# Interface mutations in a minibinder designed against the FtsQ POTRA domain

A loop tyrosine was the only aromatic residue at the modelled binding site on the POTRA domain of FtsQ, a cell division protein from Mycobacterium tuberculosis. The binder was an 88-residue helical protein. All structures and effects on binding were computed, not measured.

Target sequence: MSAREIVIIGIGAVSREEVLDAARVRPATPLLQIDTQQVADRVATIRRVASARVQRQYPSALRITIVER

Starting binder sequence: SEAIIQRAENIVNKAARIFKKLKKAGLGKSKRIRLQIKVVRKTLKQLVKLYKKYKKKLSKEDREKAKNQISYARKLLKKYKKELKKIQ

A model of the two together, with the target as the first chain:
Amino acid sequence: MSAREIVIIGIGAVSREEVLDAARVRPATPLLQIDTQQVADRVATIRRVASARVQRQYPSALRITIVER
Amino acid sequence: SEAIIQRAENIVNKAARIFKKLKKAGLGKSKRIRLQIKVVRKTLKQLVKLYKKYKKKLSKEDREKAKNQISYARKLLKKYKKELKKIQ
């Protein structure tokens, strides 16, 4: 059972592609093997991102919520 | 309620770090799967204990999240046990 979907909430000027590139989550990675804090930390390195929160949505989704600067 | 959900996420993130280490350890397939089963069992036990303790303090939505999380862990445990049987 792996991440099949990445749901991104709160984007405006930051593109979906930028968030996905920073997150570096392989599509086939099982949800239990994803350290959501590490993903959030990587997304927060984007200059326009003020904060990021990453949550597992069972059975197969990862939700990334950002607040832009 | 938010603190309880965060504690559950911390439990799962700890398991995720162990899975990453197991992947890098170069173990034989049987030994890796046996260790993965141990990790999932411990994670499941910790989640069930946490949610049983705080069930009445959880919203309906958060109880559903807990149910889905526990169901996922149970399915994963069953998957690994099945995989172990195939190689023995």

In the starting model, binder helix 1 ran along the target from Leu32 to Thr36 and reached Arg56. Helix 3 lay against the target's Met1, Leu31, Leu32, Pro59 and the loop tyrosine, Tyr58. Each mutant was made from the best design so far.

## The Tyr58 loop and the polar patch around Thr36

Q69E, in helix 3, improved predicted binding and was kept. Like the glutamine, the glutamate packed against target Tyr58 and hydrogen-bonded to it, and binder Glu9 gained a hydrogen bond to target Thr36. A carboxylate may be the stronger acceptor for the tyrosine hydroxyl.

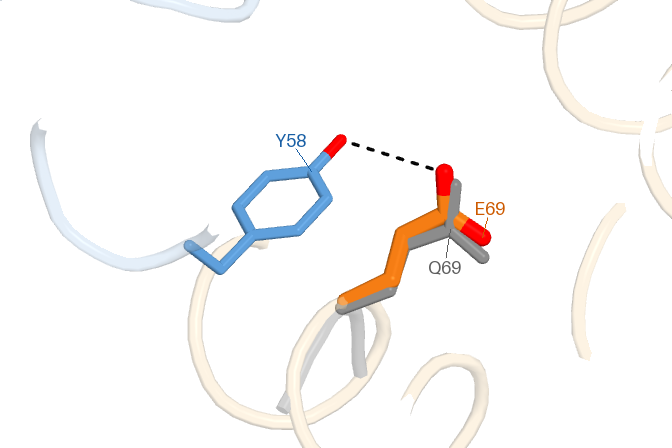
Q69E beside target Tyr58, with the old side chain in gray, the new one in orange and the target in blue. Here and below, any dashes link polar atoms that lie close in one sampled model; the text counts only contacts that most of the models share.

A mutant combining K23N, K65D, Y72Q and L76F ranked far worse and could not be placed reliably on the target. Binder Tyr72 had touched target Met1, Leu31, Leu32, Tyr58 and Pro59, so losing its ring was a plausible cause, although that mutation was not isolated.

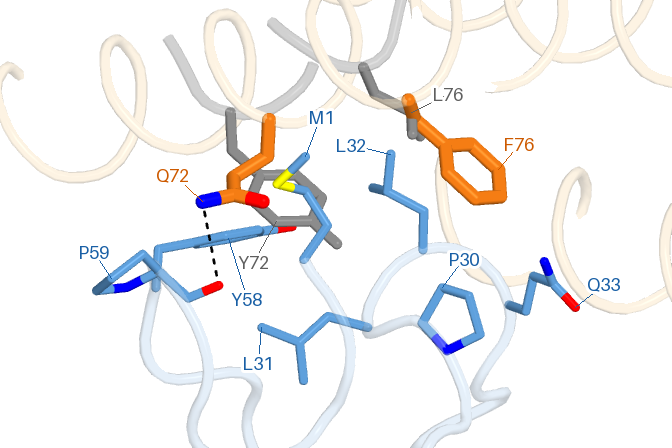
Y72Q and L76F with target Met1, Leu31, Leu32, Tyr58 and Pro59.

N13K alone, in helix 1, produced a large predicted loss and left the binding mode uncertain. The asparagine had rested against target Asp35 and hydrogen-bonded to Arg56 and to both the backbone and side chain of Thr36. Lysine probably could not reproduce this arrangement, being longer, positively charged and unable to accept hydrogen bonds.

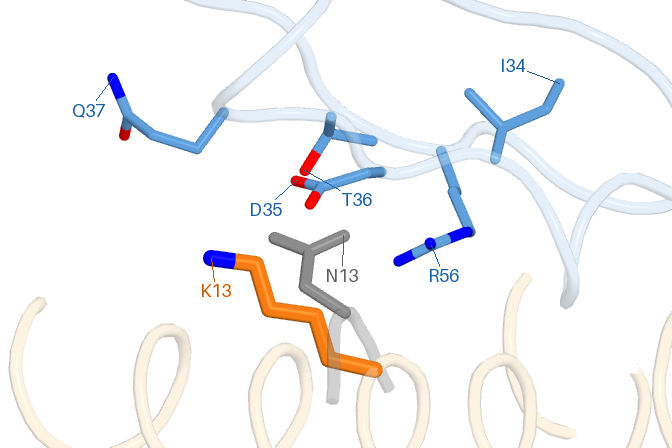
N13K with target Asp35, Thr36 and Arg56.

Together, E9Q, V12A, N68Y and K75T were computed to be highly unfavorable, and no dependable complex emerged. The mutations removed the charge that paired binder Glu9 with target Arg56 and shortened binder Val12, which had packed against target Leu32 and Arg56. Their separate contributions remained unknown.

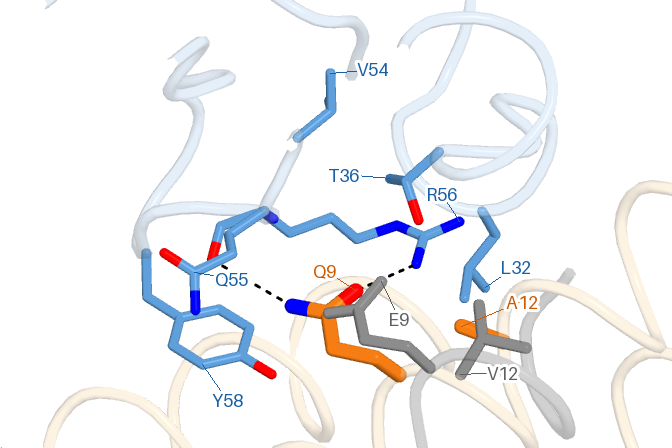
E9Q and V12A with target Leu32, Thr36 and Arg56.

With E69D, predicted binding was reduced. Aspartate kept the charge but lost the hydrogen bond and packing with target Tyr58, suggesting that it was too short. Contacts also shifted elsewhere: binder Val12 left target Leu32, while binder Glu61 gained a salt bridge to target Arg63.

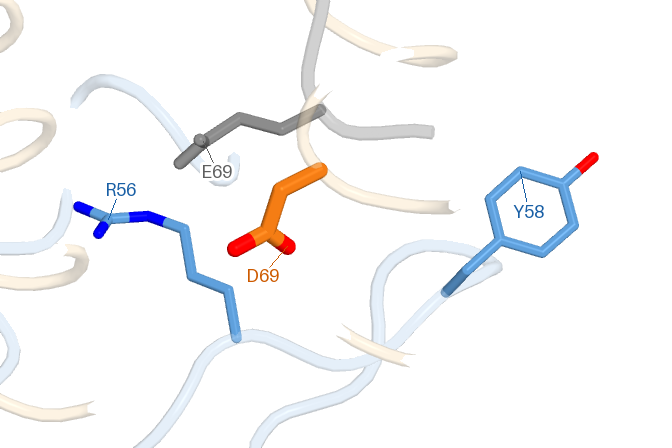
E69D with target Arg56 and Tyr58.

Y72W left predicted binding essentially unchanged and was not adopted. Tryptophan still packed against target Met1, Leu31, Leu32 and Tyr58, but gave up the Pro59 contact and the backbone hydrogen bonds to Met1 and Leu31. Broad aromatic coverage may therefore matter more here than the hydroxyl.

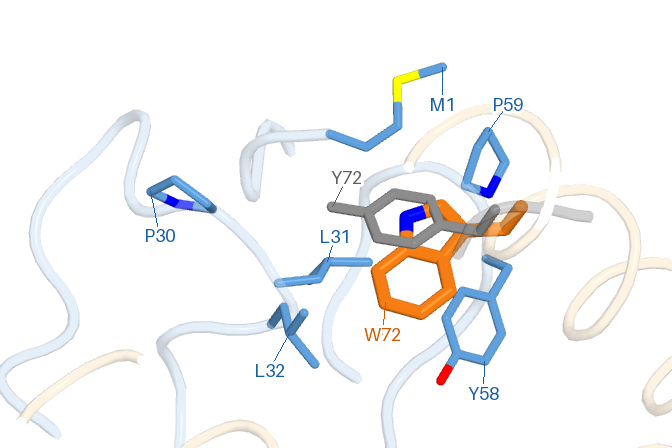
Y72W with target Met1, Leu31, Leu32, Tyr58 and Pro59.

The mutant carrying N13S, N68M, K75Y and L76F was predicted to bind far worse. Its new helix 3 side chains packed against target Tyr58, Met1, Pro30 and Leu32, but serine retained only a hydrogen bond to target Thr36 from the asparagine's network. That loss may have outweighed the added packing.

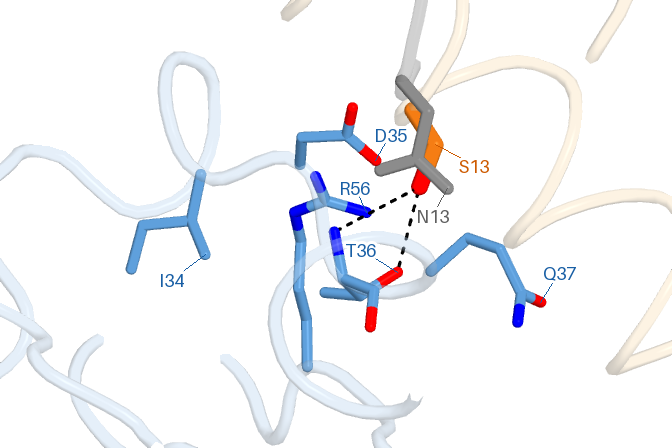
N13S with target Asp35, Thr36 and Arg56.

K65Y, in helix 3, gave a predicted gain and was carried forward. The lysine had only grazed target Gln55 and Arg56, whereas tyrosine packed against Tyr58 and hydrogen-bonded to the Arg56 backbone. A rigid ring probably suited this surface better than a flexible cation near an arginine.

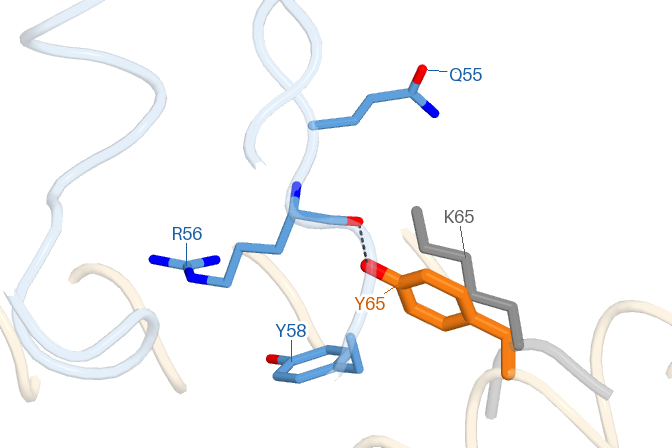
K65Y with target Gln55, Arg56 and Tyr58.

## The Gln33 to Gln38 segment and the interface rim

A16S, in helix 1, ranked worse. Alanine had fitted against target Gln33, Ile34 and Asp35, and serine lost the Asp35 contact. Its hydroxyl gained no hydrogen bond to the target, which may have made it costly to bury.

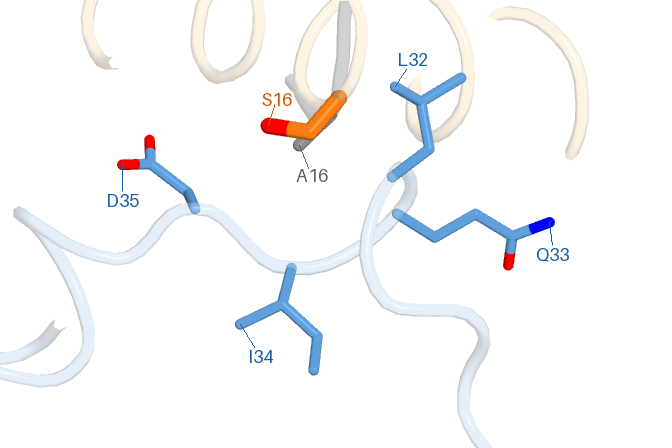
A16S with target Gln33, Ile34 and Asp35.

The pair E9Q and K20Q was computed to be favorable, and both were retained. Binder Gln9 exchanged the salt bridge to target Arg56 for packing against Thr36 and hydrogen bonds to Thr36 and the Val54 backbone. Binder Gln20 hydrogen-bonded to target Gln38, which the lysine had scarcely reached, and to the Gln33 backbone. These additions apparently outweighed the contacts that binder Tyr72 and Tyr80 lost with target Leu32 and Gln33, respectively, but neither mutation could be credited alone.

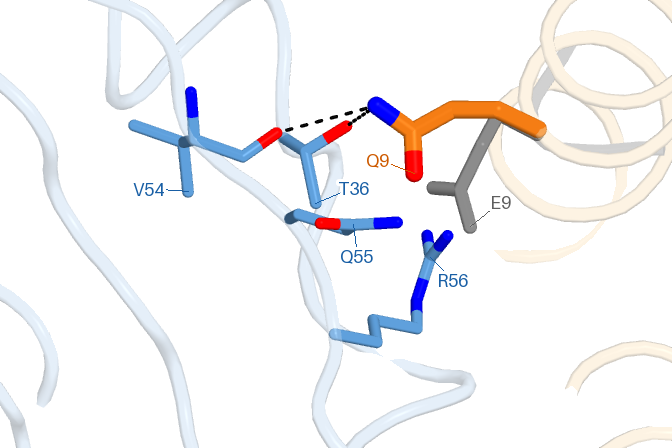
E9Q with target Thr36, Val54 and Arg56.

Predicted binding fell sharply with N13D and A16F, and the binder had no reliable placement. Aspartate removed the amide's hydrogen-bond donor and put a negative charge beside target Asp35, while phenylalanine was probably too bulky for the alanine's space. Either could have disrupted the interface.

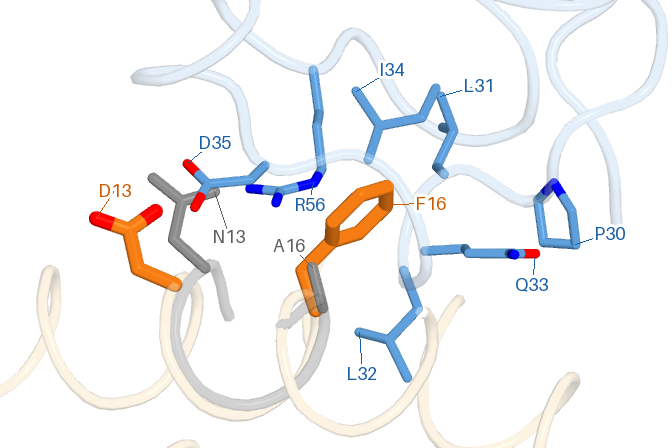
N13D and A16F, laid onto the earlier design's pose, with target Gln33, Ile34, Asp35 and Arg56.

N68A, in helix 3, made no appreciable difference to predicted binding and was not kept. Both side chains only brushed target Tyr58, consistent with a peripheral position.

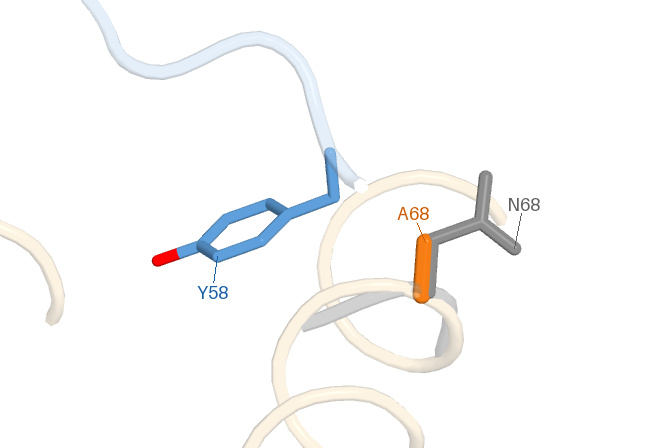
N68A with target Tyr58.

A mutant with Q9D, A15G, K23R and Y54N ranked better and became the best design so far. Binder Asp9 restored the salt bridge to target Arg56 in place of the Thr36 and Val54 contacts. Binder Gly15 remained marginal to target Leu32, binder Arg23 still faced the like charge of target Arg26, and Asn54 in helix 2 made no lasting contact. Elsewhere, binder Tyr72, Leu76 and Tyr80 picked up target Leu32, Pro30 and Gln33, respectively, while binder Gln20 and Tyr65 lost their hydrogen bonds to the target backbone. These exchanges pointed to no single cause.

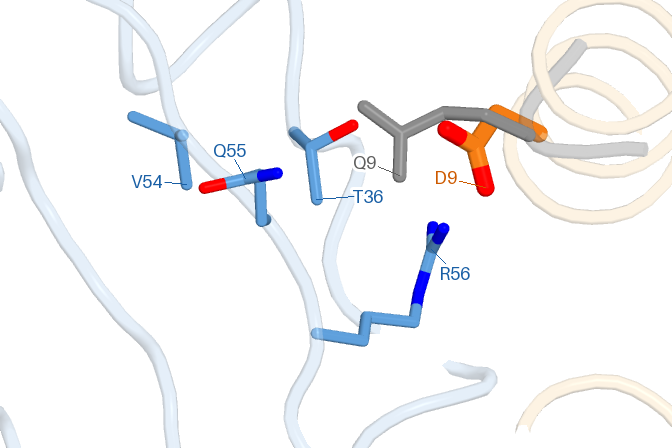
Q9D with target Thr36, Val54 and Arg56.

## The Leu32 surface and its borders

Combining D9E, R17T, Y72V and L76W brought a large predicted loss. Binder Glu9 kept the salt bridge to target Arg56, but binder Thr17 offered target Asp35 a hydrogen bond where arginine had formed a salt bridge. Binder Val72 no longer reached target Leu31 or Leu32, and binder Phe19 also lost Leu32. The wider contacts of the new tryptophan apparently did not compensate.

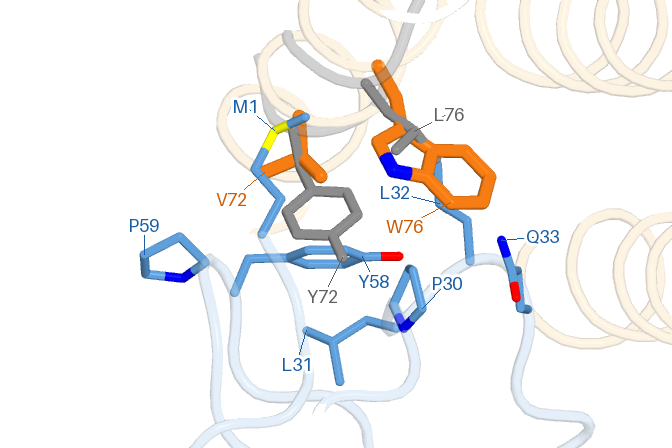
Y72V and L76W with target Met1, Pro30, Leu31, Leu32 and Tyr58.

The V12D, R23D, Y65E and Y72M mutant was predicted to bind far worse, with no trustworthy bound arrangement. It placed a charge where valine had met target Leu32 and removed aromatic rings that had lain against target Tyr58. Both changes plausibly weakened nonpolar packing.

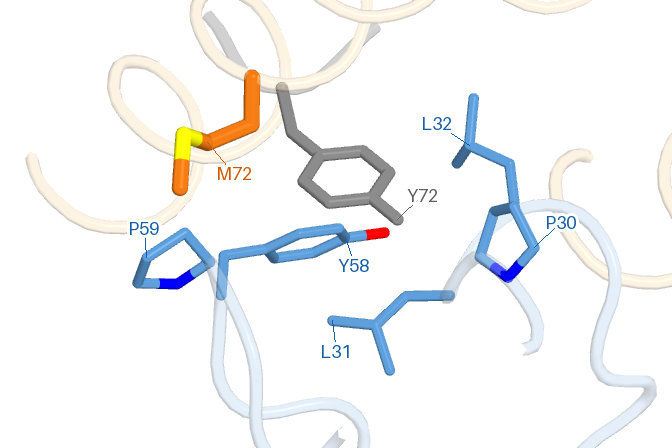
Y72M, laid onto the earlier design's pose, with target Leu31, Leu32, Tyr58 and Pro59.

Q20L, R23Y, N68W and Y80L together greatly reduced predicted binding. The leucines could not make the hydrogen bonds from binder Gln20 to target Gln38 and from binder Tyr80 to target Gln33. Binder Ala16 and Phe19 also lost packing against target Asp35 and Leu32, respectively. Removing the like charge near target Arg26 and adding tryptophan packing against Tyr58 and Pro59 seemed insufficient to offset these losses.

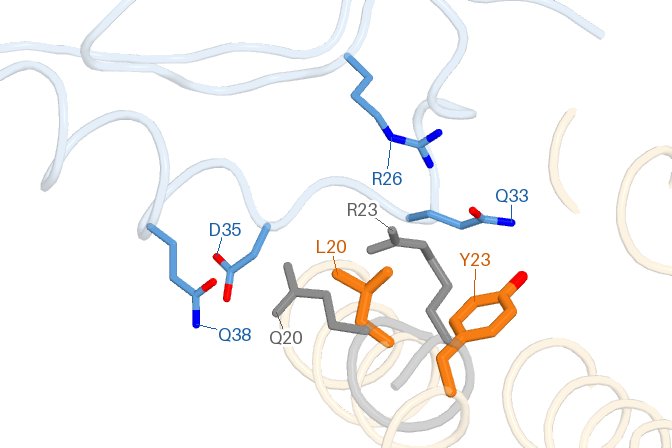
Q20L and R23Y with target Arg26, Gln33 and Gln38.

N68A, repeated in the updated design, again left predicted binding about the same, and asparagine stayed. Contact with target Tyr58 was minimal before and after.

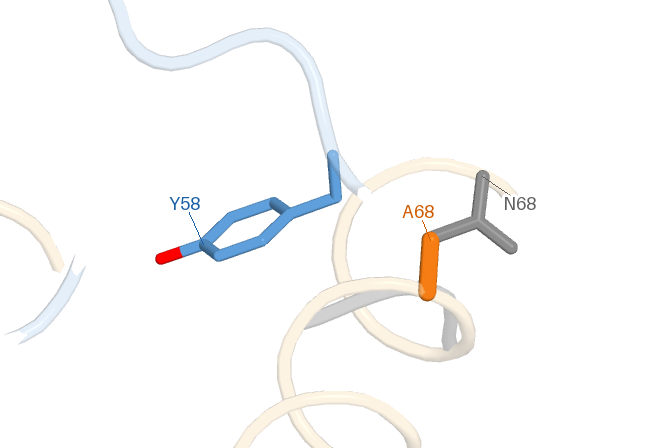
N68A in the updated design, with target Tyr58.

The set V12I, R23K, E69L and Y80F ranked far worse and yielded no credible model of the complex. It removed the groups through which binder Glu69 and Tyr80 had hydrogen-bonded to target Tyr58 and Gln33. Isoleucine may also have crowded target Leu32 and Arg56, but the effects could not be separated.

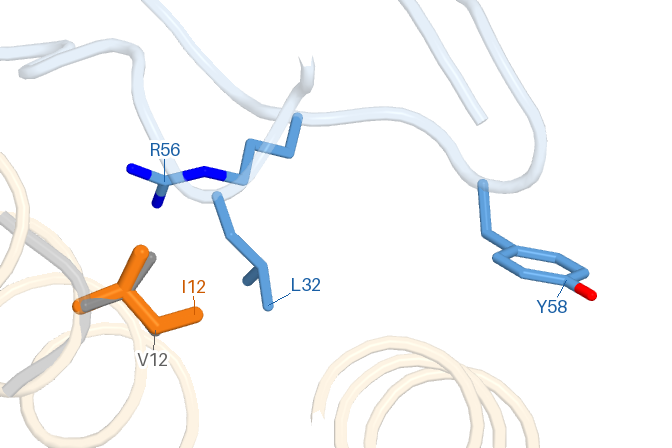
V12I with target Leu32, Arg56 and Tyr58.

## The complete interface

The best design overall carried E9D, A15G, K20Q, K23R, Y54N, K65Y and Q69E. It ranked far better than the starting design, and its interface was predicted with confidence.

Final binder sequence: SEAIIQRADNIVNKGARIFQKLRKAGLGKSKRIRLQIKVVRKTLKQLVKLYKKNKKKLSKEDREYAKNEISYARKLLKKYKKELKKIQ

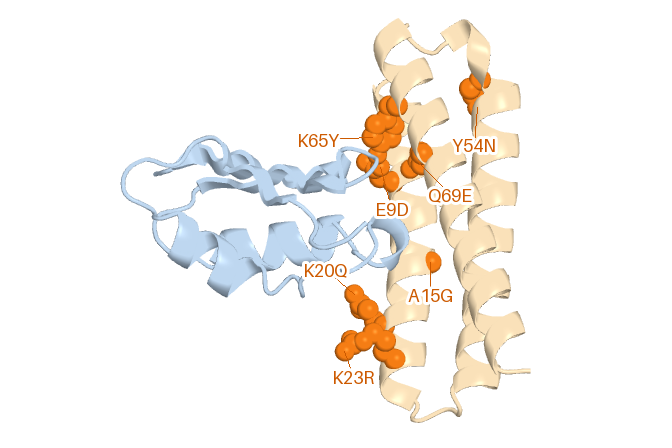
The final complex, with the target in pale blue, the binder in pale orange and side chains that differ from the start as orange spheres.

On binder helix 1, the predictions favored Asn13 for hydrogen bonding to target Thr36 and Arg56, and a small, nonpolar Ala16 against target Gln33 to Asp35. Single mutations supported both preferences. Evidence was less direct for nonpolar Val12 and Phe19 against target Leu32, Arg17 opposite target Asp35, and Gln20 beside target Gln38. Position 9 accommodated either an acid facing target Arg56 or an amide facing Thr36.

On helix 3, the predictions favored surrounding target Tyr58 with a tyrosine at position 65, a glutamate at 69 and a large aromatic residue at 72 that also covered target Leu31 and Leu32. The asparagine at position 68 appeared dispensable. The clearest changes to avoid were lysine at 13, serine at 16 and the shorter aspartate at 69. Extra bulk at positions 68, 75 or 76 did not rescue predicted binding in mutants that also gave up established hydrogen bonds or aromatic packing.